Scientist: The target is a sulfurtransferase from a Legionellales bacterium: MIKEISSSEAYGILQESVDAVLIDVRTKMEYEYVGHPKDSIHIALKEPPEWKTFSSFVHDVSSLLKEKFPDVGDLPSIKIFLICRSGKRSSEAALLLEADGYKYLFNVYDGFEGDKNINGHRNLINGWRFSNLPWEQN

The starting binder is a nanobody of 113 residues: EVQLVESGGGVVQPGGSLRLSCVASRINLEYYNMAWYRQTPGNQRDWLATIWNDGDTLYADSVKGRFTVSRDNAKNTVYLQMNSLRPEDTALYYCRDLTNNYWGQGTLVTVSS

Backbone model:
Amino acid sequence: MIKEISSSEAYGILQESVDAVLIDVRTKMEYEYVGHPKDSIHIALKEPPEWKTFSSFVHDVSSLLKEKFPDVGDLPSIKIFLICRSGKRSSEAALLLEADGYKYLFNVYDGFEGDKNINGHRNLINGWRFSNLPWEQN
Amino acid sequence: EVQLVESGGGVVQPGGSLRLSCVASRINLEYYNMAWYRQTPGNQRDWLATIWNDGDTLYADSVKGRFTVSRDNAKNTVYLQMNSLRPEDTALYYCRDLTNNYWGQGTLVTVSS
């Protein structure tokens, strides 16, 4: 089951949880240059120019979880928070993980940059950065 | 005050079809991402489908191929076309504005012989 959760709610749960991870599924360029949530792990779902879901995505998440949580015998019990720019790619990522048996999936529906306002500008309605949550950029 | 009003629920036999509508007031849905959920008694609301402001859609596996979400921005309305209905589709159906986090009141769908 996939829960739709705001960036602020996700941050609160991540601060309280020991077996939880925030995965940023945006492109490397977005992660590095636009910025990203502090302590997030980058595993891109798609990259230009193909914009095609990597066949390795689920495997890469599983490998990350084994490395980060070596003492957890049941990987599907880990809380996985997925974030992208504004919720679309992270919804796709959550569906792929659910199909592979992961049980505690959270889609950060407002994303890192959030939705566009009427003038086409992000970071003015919702999102991780709009909510003043910890973030970094290179 | 922003309101989302669902309609189109009712009683239908297995294999039947219904079309749900979600009409918004005081906001222009054209700019916002919308989703459909359903809830059975004693359970959390389950996500079914999302339609983004650019028209892209995504569906939960349980409804993919049977349900279609669409939008008519001129009527400020989002639709859920439900085909091949099953008894397990019996629920209260909600629309949600994901961008601004508003919910409708729900419309009841009952699928029974």
């Amino acid at each position: 089951m996939i829960k739709e959760i705001s960036s602020s709610e996700a941050y609160g749960i991540l601060q309280e949880s020991v077996d939880a991870v925030l995965i940023d599924v945006r492109t490397k360029m977005e992660y590095e240059y636009v910025g990203h949530p502090k302590d997030s792990i980058h595993i891109a779902l798609k990259e230009p120019p193909e914009w095609k879901t990597f066949s390795s995505f689920v495997h890469d998440v599983s490998s990350l979880l084994k490395e980060k949580f070596p003492d957890v015998g049941d990987l599907p019990s880990i809380k996985i928070f997925l974030i992208c720019r504004s919720g679309k790619r992270s919804s796709e990522a959550a569906l792929l993980l659910e199909a592979d048996g992961y049980k505690y999936l959270f889609n950060v529906y407002d994303g890192f940059e959030g939705d566009k306002n009427i003038n086409g500008h992000r970071n003015l309605i919702n999102g991780w950065r709009f909510s003043n949550l910890p973030w970094e950029q290179n | 005050e922003v309101q989302l009003v669902e309609s189109g629920g009712g009683v239908v036999q297995p294999g039947g079809s219904l079309r749900l509508s979600c009409v918004a007031s005081r906001i222009n849905l054209e700019y916002y991402n919308m989703a459909w959920y359903r809830q059975t008694p004693g359970n959390q609301r389950d996500w079914l489908a999302t339609i983004w402001n650019d028209g892209d859609t995504l569906y939960a596996d349980s409804v993919k191929g049977r349900f279609t979400v669409s939008r008519d921005n001129a009527k400020n309305t989002v639709y859920l076309q439900m085909n091949s209905l099953r008894p397990e589709d019996t629920a209260l159906y909600y629309c949600r504005d994901l961008t601004n986090n508003y919910w409708g009141q729900g419309t009841l769908v009952t699928v029974s012989s």

Where do they meet?

Colleague: Numbering each chain sequentially, the nanobody's CDR2 loop lies against a helical patch containing target K88, S91, E92 and L95. CDR1 reaches target loop residues D115 and I118, while CDR3 meets target Y109, D115 and N126. The framework touches target E4 and L95. All structures and outcomes here are computed predictions, with nothing measured in a lab.

Scientist: Binder D56 in CDR2 rests against target K88 and forms a salt bridge with it. Is the D56K variant worth synthesizing if my goal is tighter binding?

Colleague: No, it is predicted to bind worse, and it has no reliable placement on the target. Reversing the charge probably turns an attraction to target K88 into repulsion.

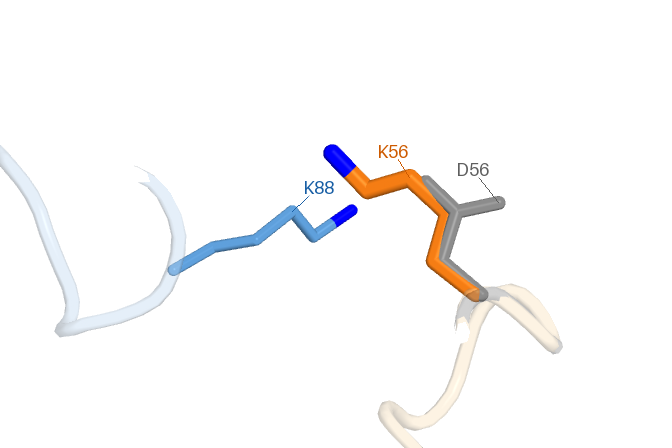
D56K is overlaid on the earlier design's pose near target K88, with the old side chain gray, the new one orange and the target blue. Here and below, any dashes link polar atoms that lie close in one sampled model; only those that persist from model to model count as bonds in the text.

Scientist: Binder N101 in CDR3 only grazes target Y109. Is the N101I variant worse at binding than the reference, our best design so far?

Colleague: Yes, it is predicted to be far worse. No convincing complex emerges. So light a contact hardly explains the loss, though a branched, hydrophobic side chain may suit this spot poorly.

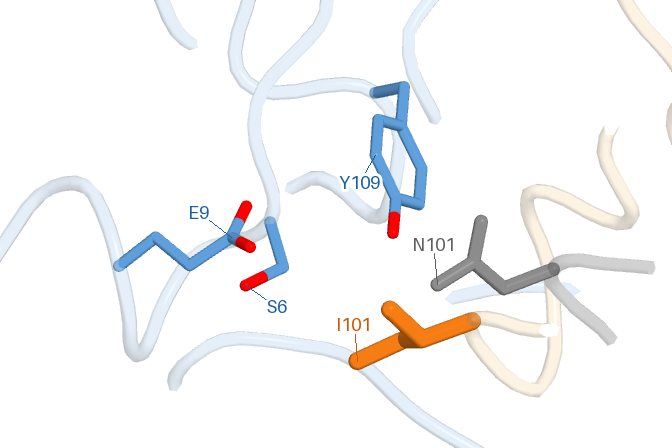
N101I is shown with target S6, E9 and Y109.

Scientist: Binder L58 in CDR2 lies against target S91, E92 and L95. Is binding gained or reduced with L58H?

Colleague: Gained, in the prediction, so this becomes the reference. Histidine keeps those contacts and adds a hydrogen bond to target S91, while binder W47 picks up target I2. The ring probably suits this partly polar surface because it offers both packing and hydrogen bonding.

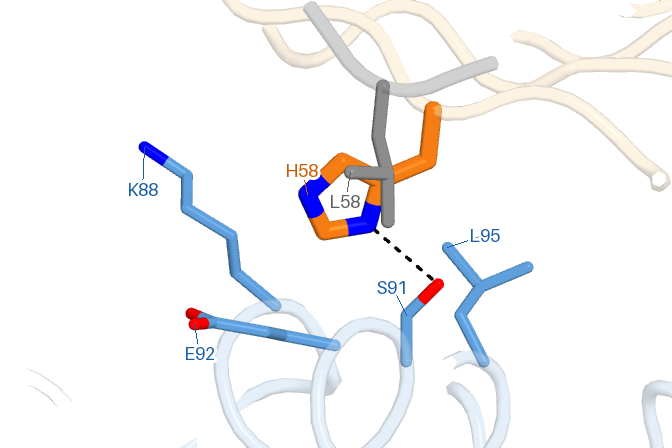
L58H is shown with target K88, S91, E92 and L95.

Scientist: Back at binder N101, with its faint contact to target Y109, is N101D worth making for tighter binding?

Colleague: Probably not; predicted binding looks unchanged, so asparagine stays. Aspartate grazes target Y109 in the same way. Its similar size and polarity may be why it is tolerated where isoleucine is not.

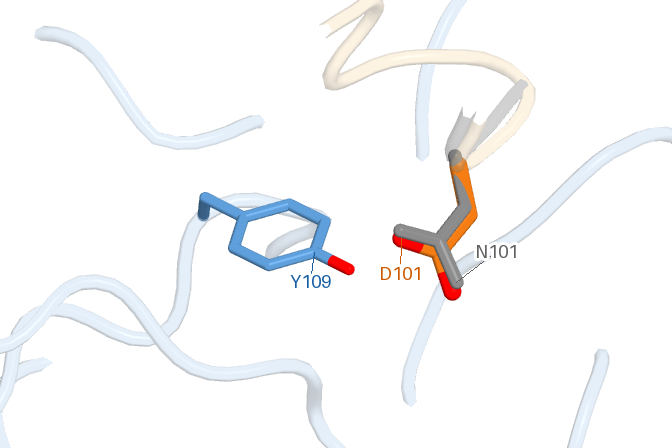
N101D is shown with target Y109.

Scientist: Binder D54 in CDR2 forms a salt bridge with target K88. Is the D54E variant worse at binding than the reference?

Colleague: Yes, it is modelled as worse. Glutamate still makes the salt bridge, so the contacts don't explain the drop. Keeping the charge does not guarantee a harmless swap.

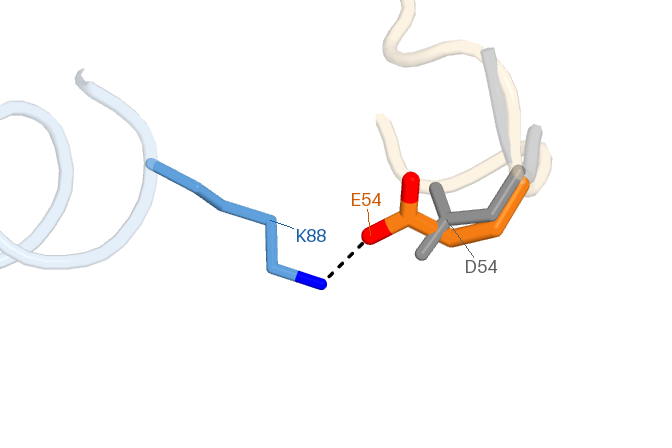
D54E is shown with target K88.

Scientist: Binder D54 pairs with target K88, Y59 in CDR2 brushes target L95, and L98 in CDR3 leans on target Y109. Is binding gained or reduced with D54P/Y59V/L98K?

Colleague: Reduced, by prediction. Proline loses the salt bridge, and valine still brushes target L95. Lysine stays against target Y109 and adds a salt bridge to target E4, while binder D61 gains contact with target E98. New contacts evidently need not add up to an improvement, and this variant alone cannot assign blame.

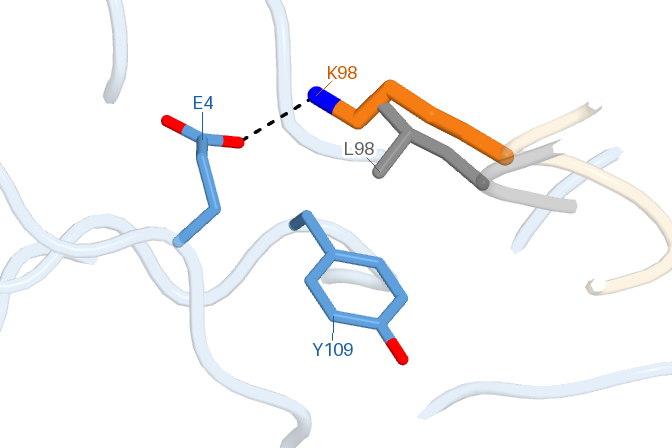
L98K is shown with target E4 and Y109.

Scientist: Binder W52 in CDR2 sits against target K88 and S91. In CDR3, R96 and L98 both contact target Y109, with R96 also hydrogen bonding to it. Is W52M/R96T/L98S worth synthesizing?

Colleague: No, it is expected to bind far worse, and its position on the target is uncertain. Each swap shrinks a contacting side chain, which plausibly removes support from both loops, but their effects can't be separated.

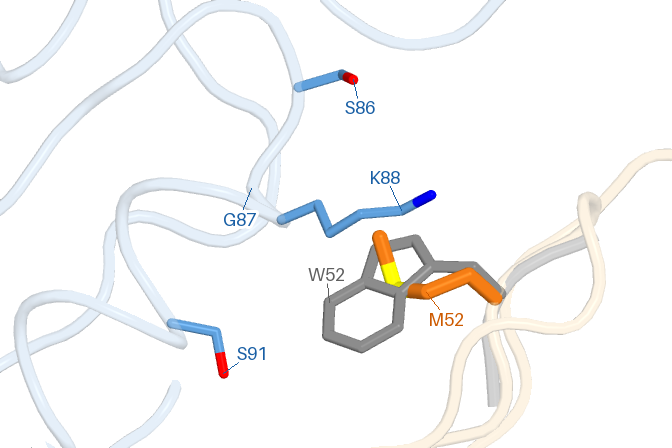
W52M is overlaid on the earlier design's pose with target S86, G87, K88 and S91.

Scientist: In CDR1, binder N28 has no consistent contact and N33 hydrogen bonds to target D115. Binder H58 bonds to target S91 and lies along that helix. Is N28D/N33H/H58L worse than the reference?

Colleague: Yes, predicted binding is far worse, with no trustworthy arrangement of the pair. H58L undoes an earlier gain, and N33H may disturb the bond to target D115, though each swap's share is unknown.

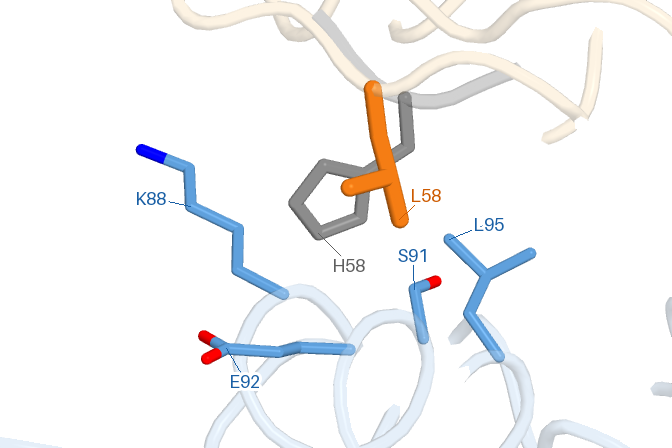
H58L is shown with target K88, S91, E92 and L95.

Scientist: Binder Y59 just reaches target L95. Is binding gained or reduced with Y59W?

Colleague: Neither; computed binding is about the same, and tyrosine stays. Tryptophan also only skims target L95, so the larger ring seems to find little extra surface to cover.

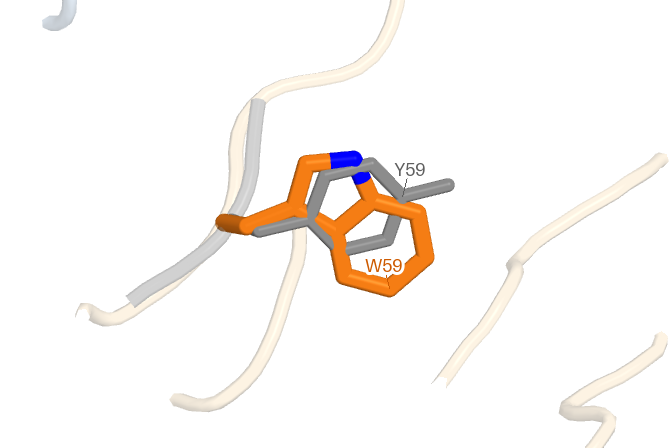
Y59W is shown with no target residue close enough to draw.

Scientist: Returning to binder D54 and its salt bridge with target K88, is D54P alone worth making for tighter binding?

Colleague: Probably not; modelled binding looks unchanged, and the reference stands. Proline has no lasting target contact, so this salt bridge appears dispensable, at least with proline there. That suggests the loss with D54P/Y59V/L98K comes from the other swaps or from the combination.

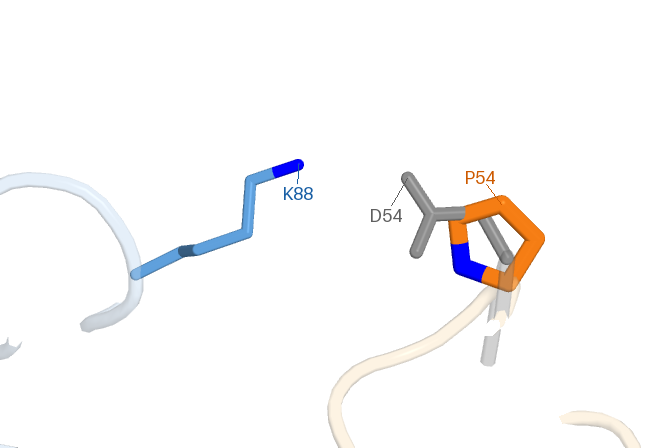
D54P is shown with target K88.

Scientist: Binder N33 hydrogen bonds to target D115. Is the N33I variant worse at binding than the reference?

Colleague: Yes, far worse in the prediction, which finds no dependable binding geometry. Isoleucine's side chain cannot donate a hydrogen bond, so it probably leaves the target's carboxylate facing a greasy group.

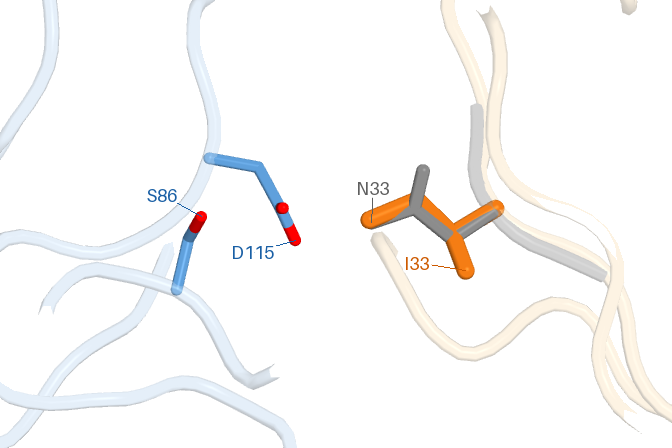
N33I is overlaid on the earlier design's pose with target S86 and D115.

Scientist: Binder N101 still makes only glancing contact with target Y109. Is binding gained or reduced with N101F?

Colleague: Predicted binding is sharply reduced, and the complex is poorly defined. With isoleucine also harmful and aspartate tolerated, this position seems to need a small polar residue, perhaps to preserve the shape of CDR3.

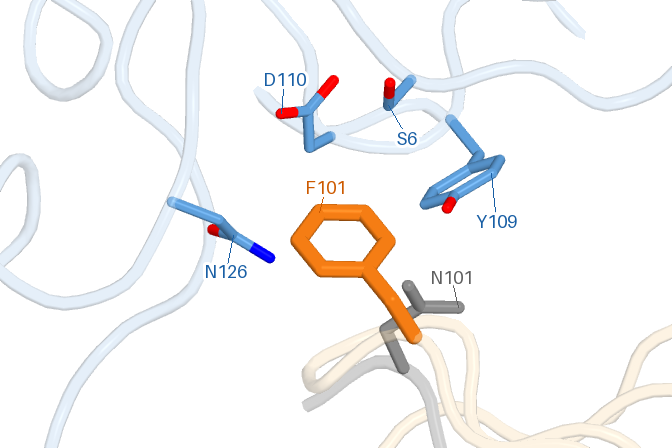
N101F is shown with target S6, Y109, D110 and N126.

Scientist: Binder Y32 in CDR1 has no persistent contact with the target. Is Y32T worth synthesizing for tighter binding?

Colleague: Yes, likely worth it. It is predicted to bind better and becomes the reference, keeping L58H. Threonine has no persistent contact either, so the contacts offer no explanation. An indirect effect on its binder neighbors Y31 and N33 is possible.

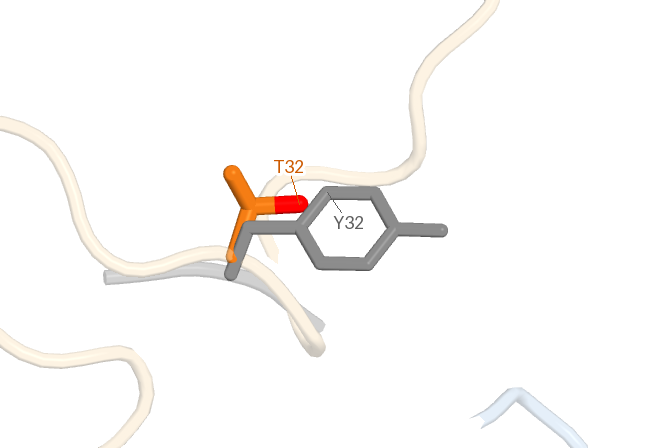
Y32T is shown with no target residue near enough to draw.

Scientist: Binder N28 now grazes target I118, Y59 brushes target L95, and L98 rests on target Y109. Is N28L/Y59F/L98Q worse than the reference?

Colleague: No, it is predicted to be better, and all three swaps carry forward. Binder L28 and F59 keep those light contacts. Glutamine stays against target Y109 and adds a hydrogen bond to target E4, while binder W52 loses a contact with target G87. The new bond is a plausible contributor, but no variant isolates it.

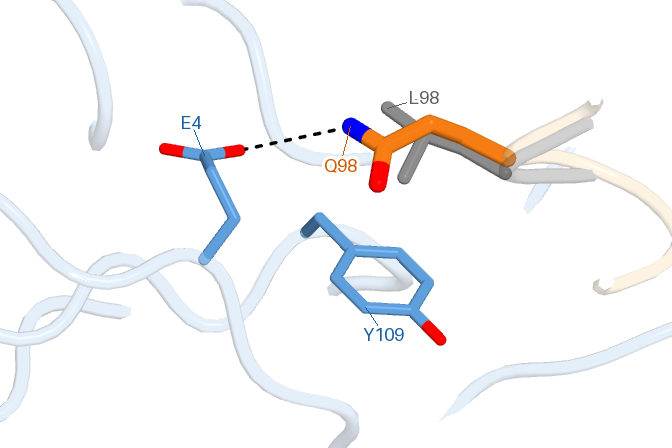
L98Q is shown with target E4 and Y109.

Scientist: Binder N33 bonds to target D115, W52 covers target K88 and S91, and Q98 engages target E4 and Y109. Is binding gained or reduced with N33D/W52D/Q98L?

Colleague: Greatly reduced, as computed, with no credible docking. N33D would put like charges together at target D115, W52D removes a broad packing surface, and Q98L gives up a hydrogen-bonding group. Any of these could contribute.

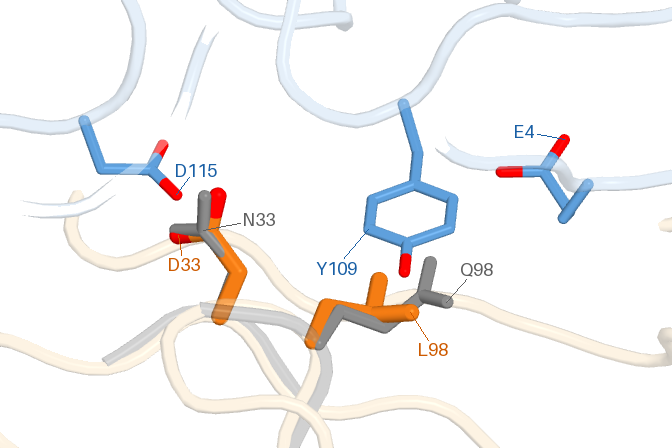
Q98L and N33D are overlaid on the earlier design's pose with target E4, Y109 and D115.

Scientist: Binder D54 retains its salt bridge to target K88. Is the D54N variant worth synthesizing?

Colleague: No, it is predicted to bind far worse and cannot be placed with confidence. Losing the charge is an incomplete explanation, since neutral proline is tolerated in an earlier reference while charged glutamate is not. Loop geometry or the intervening swaps may matter, but the contacts don't settle it.

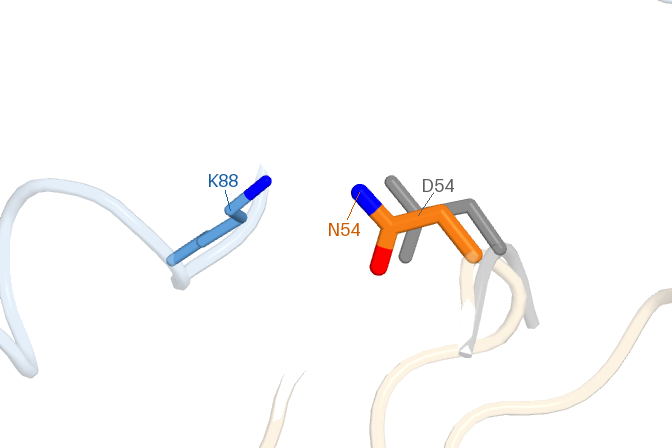
D54N is shown with target K88.

Scientist: Binder H58 bonds to target S91 and contacts target E92 and L95, which F59 also skims. Binder T99 in CDR3 touches target I125 and hydrogen bonds to target D115, with a backbone bond to target N126. Is H58R/F59R/T99Y worse than the reference?

Colleague: Yes, it is expected to be far worse, and no clear binding mode remains. Tyrosine may be too bulky for threonine's place, and adjacent arginines may disrupt CDR2, but the swaps are only assessed together.

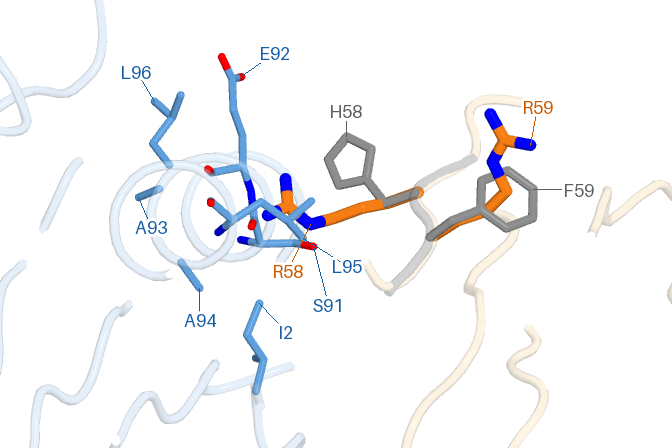
H58R and F59R are overlaid on the earlier design's pose with target I2, S91, E92, A93, A94, L95 and L96.

Scientist: Which design comes out best overall?

Colleague: The one carrying N28L/Y32T/L58H/Y59F/L98Q. It is predicted to bind far better than the start, with a confidently modelled interface. Its sequence is: EVQLVESGGGVVQPGGSLRLSCVASRILLEYTNMAWYRQTPGNQRDWLATIWNDGDTHFADSVKGRFTVSRDNAKNTVYLQMNSLRPEDTALYYCRDQTNNYWGQGTLVTVSS

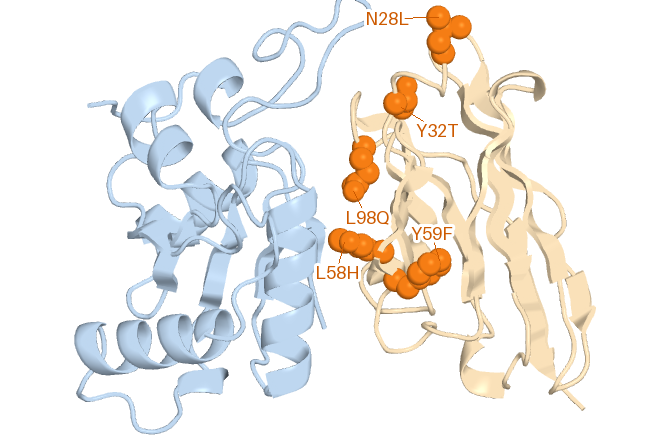
The whole final complex is shown with the target pale blue, the binder pale orange and the side chains that differ from the start as orange spheres.

Scientist: So what does this target want from a binder?

Colleague: At the helical patch, the predictions favor a ring that can both pack and hydrogen bond, as binder H58 does at target S91. They also favor keeping acidic D56 beside target K88. Aromatic W52 looks worth retaining there too, though that evidence comes only from combined swaps.

At target D115, they favor compact, neutral hydrogen-bond donors: binder N33 and, less certainly, T99. Binder R96 and Q98 supply long polar side chains against target Y109, with Q98 also reaching target E4. Binder Y31 covers target I118, and framework Q44, D46 and W47 meet the target's N-terminal stretch, although no swap probes these.

Positions with little direct contact matter as well. The predictions prefer threonine to tyrosine at binder position 32 and a small polar residue at 101, while 59 accepts different aromatic rings. On the binder, they argue against a positive charge at 56, isoleucine at 33, bulky hydrophobic residues at 101, and the seemingly conservative glutamate or asparagine at 54.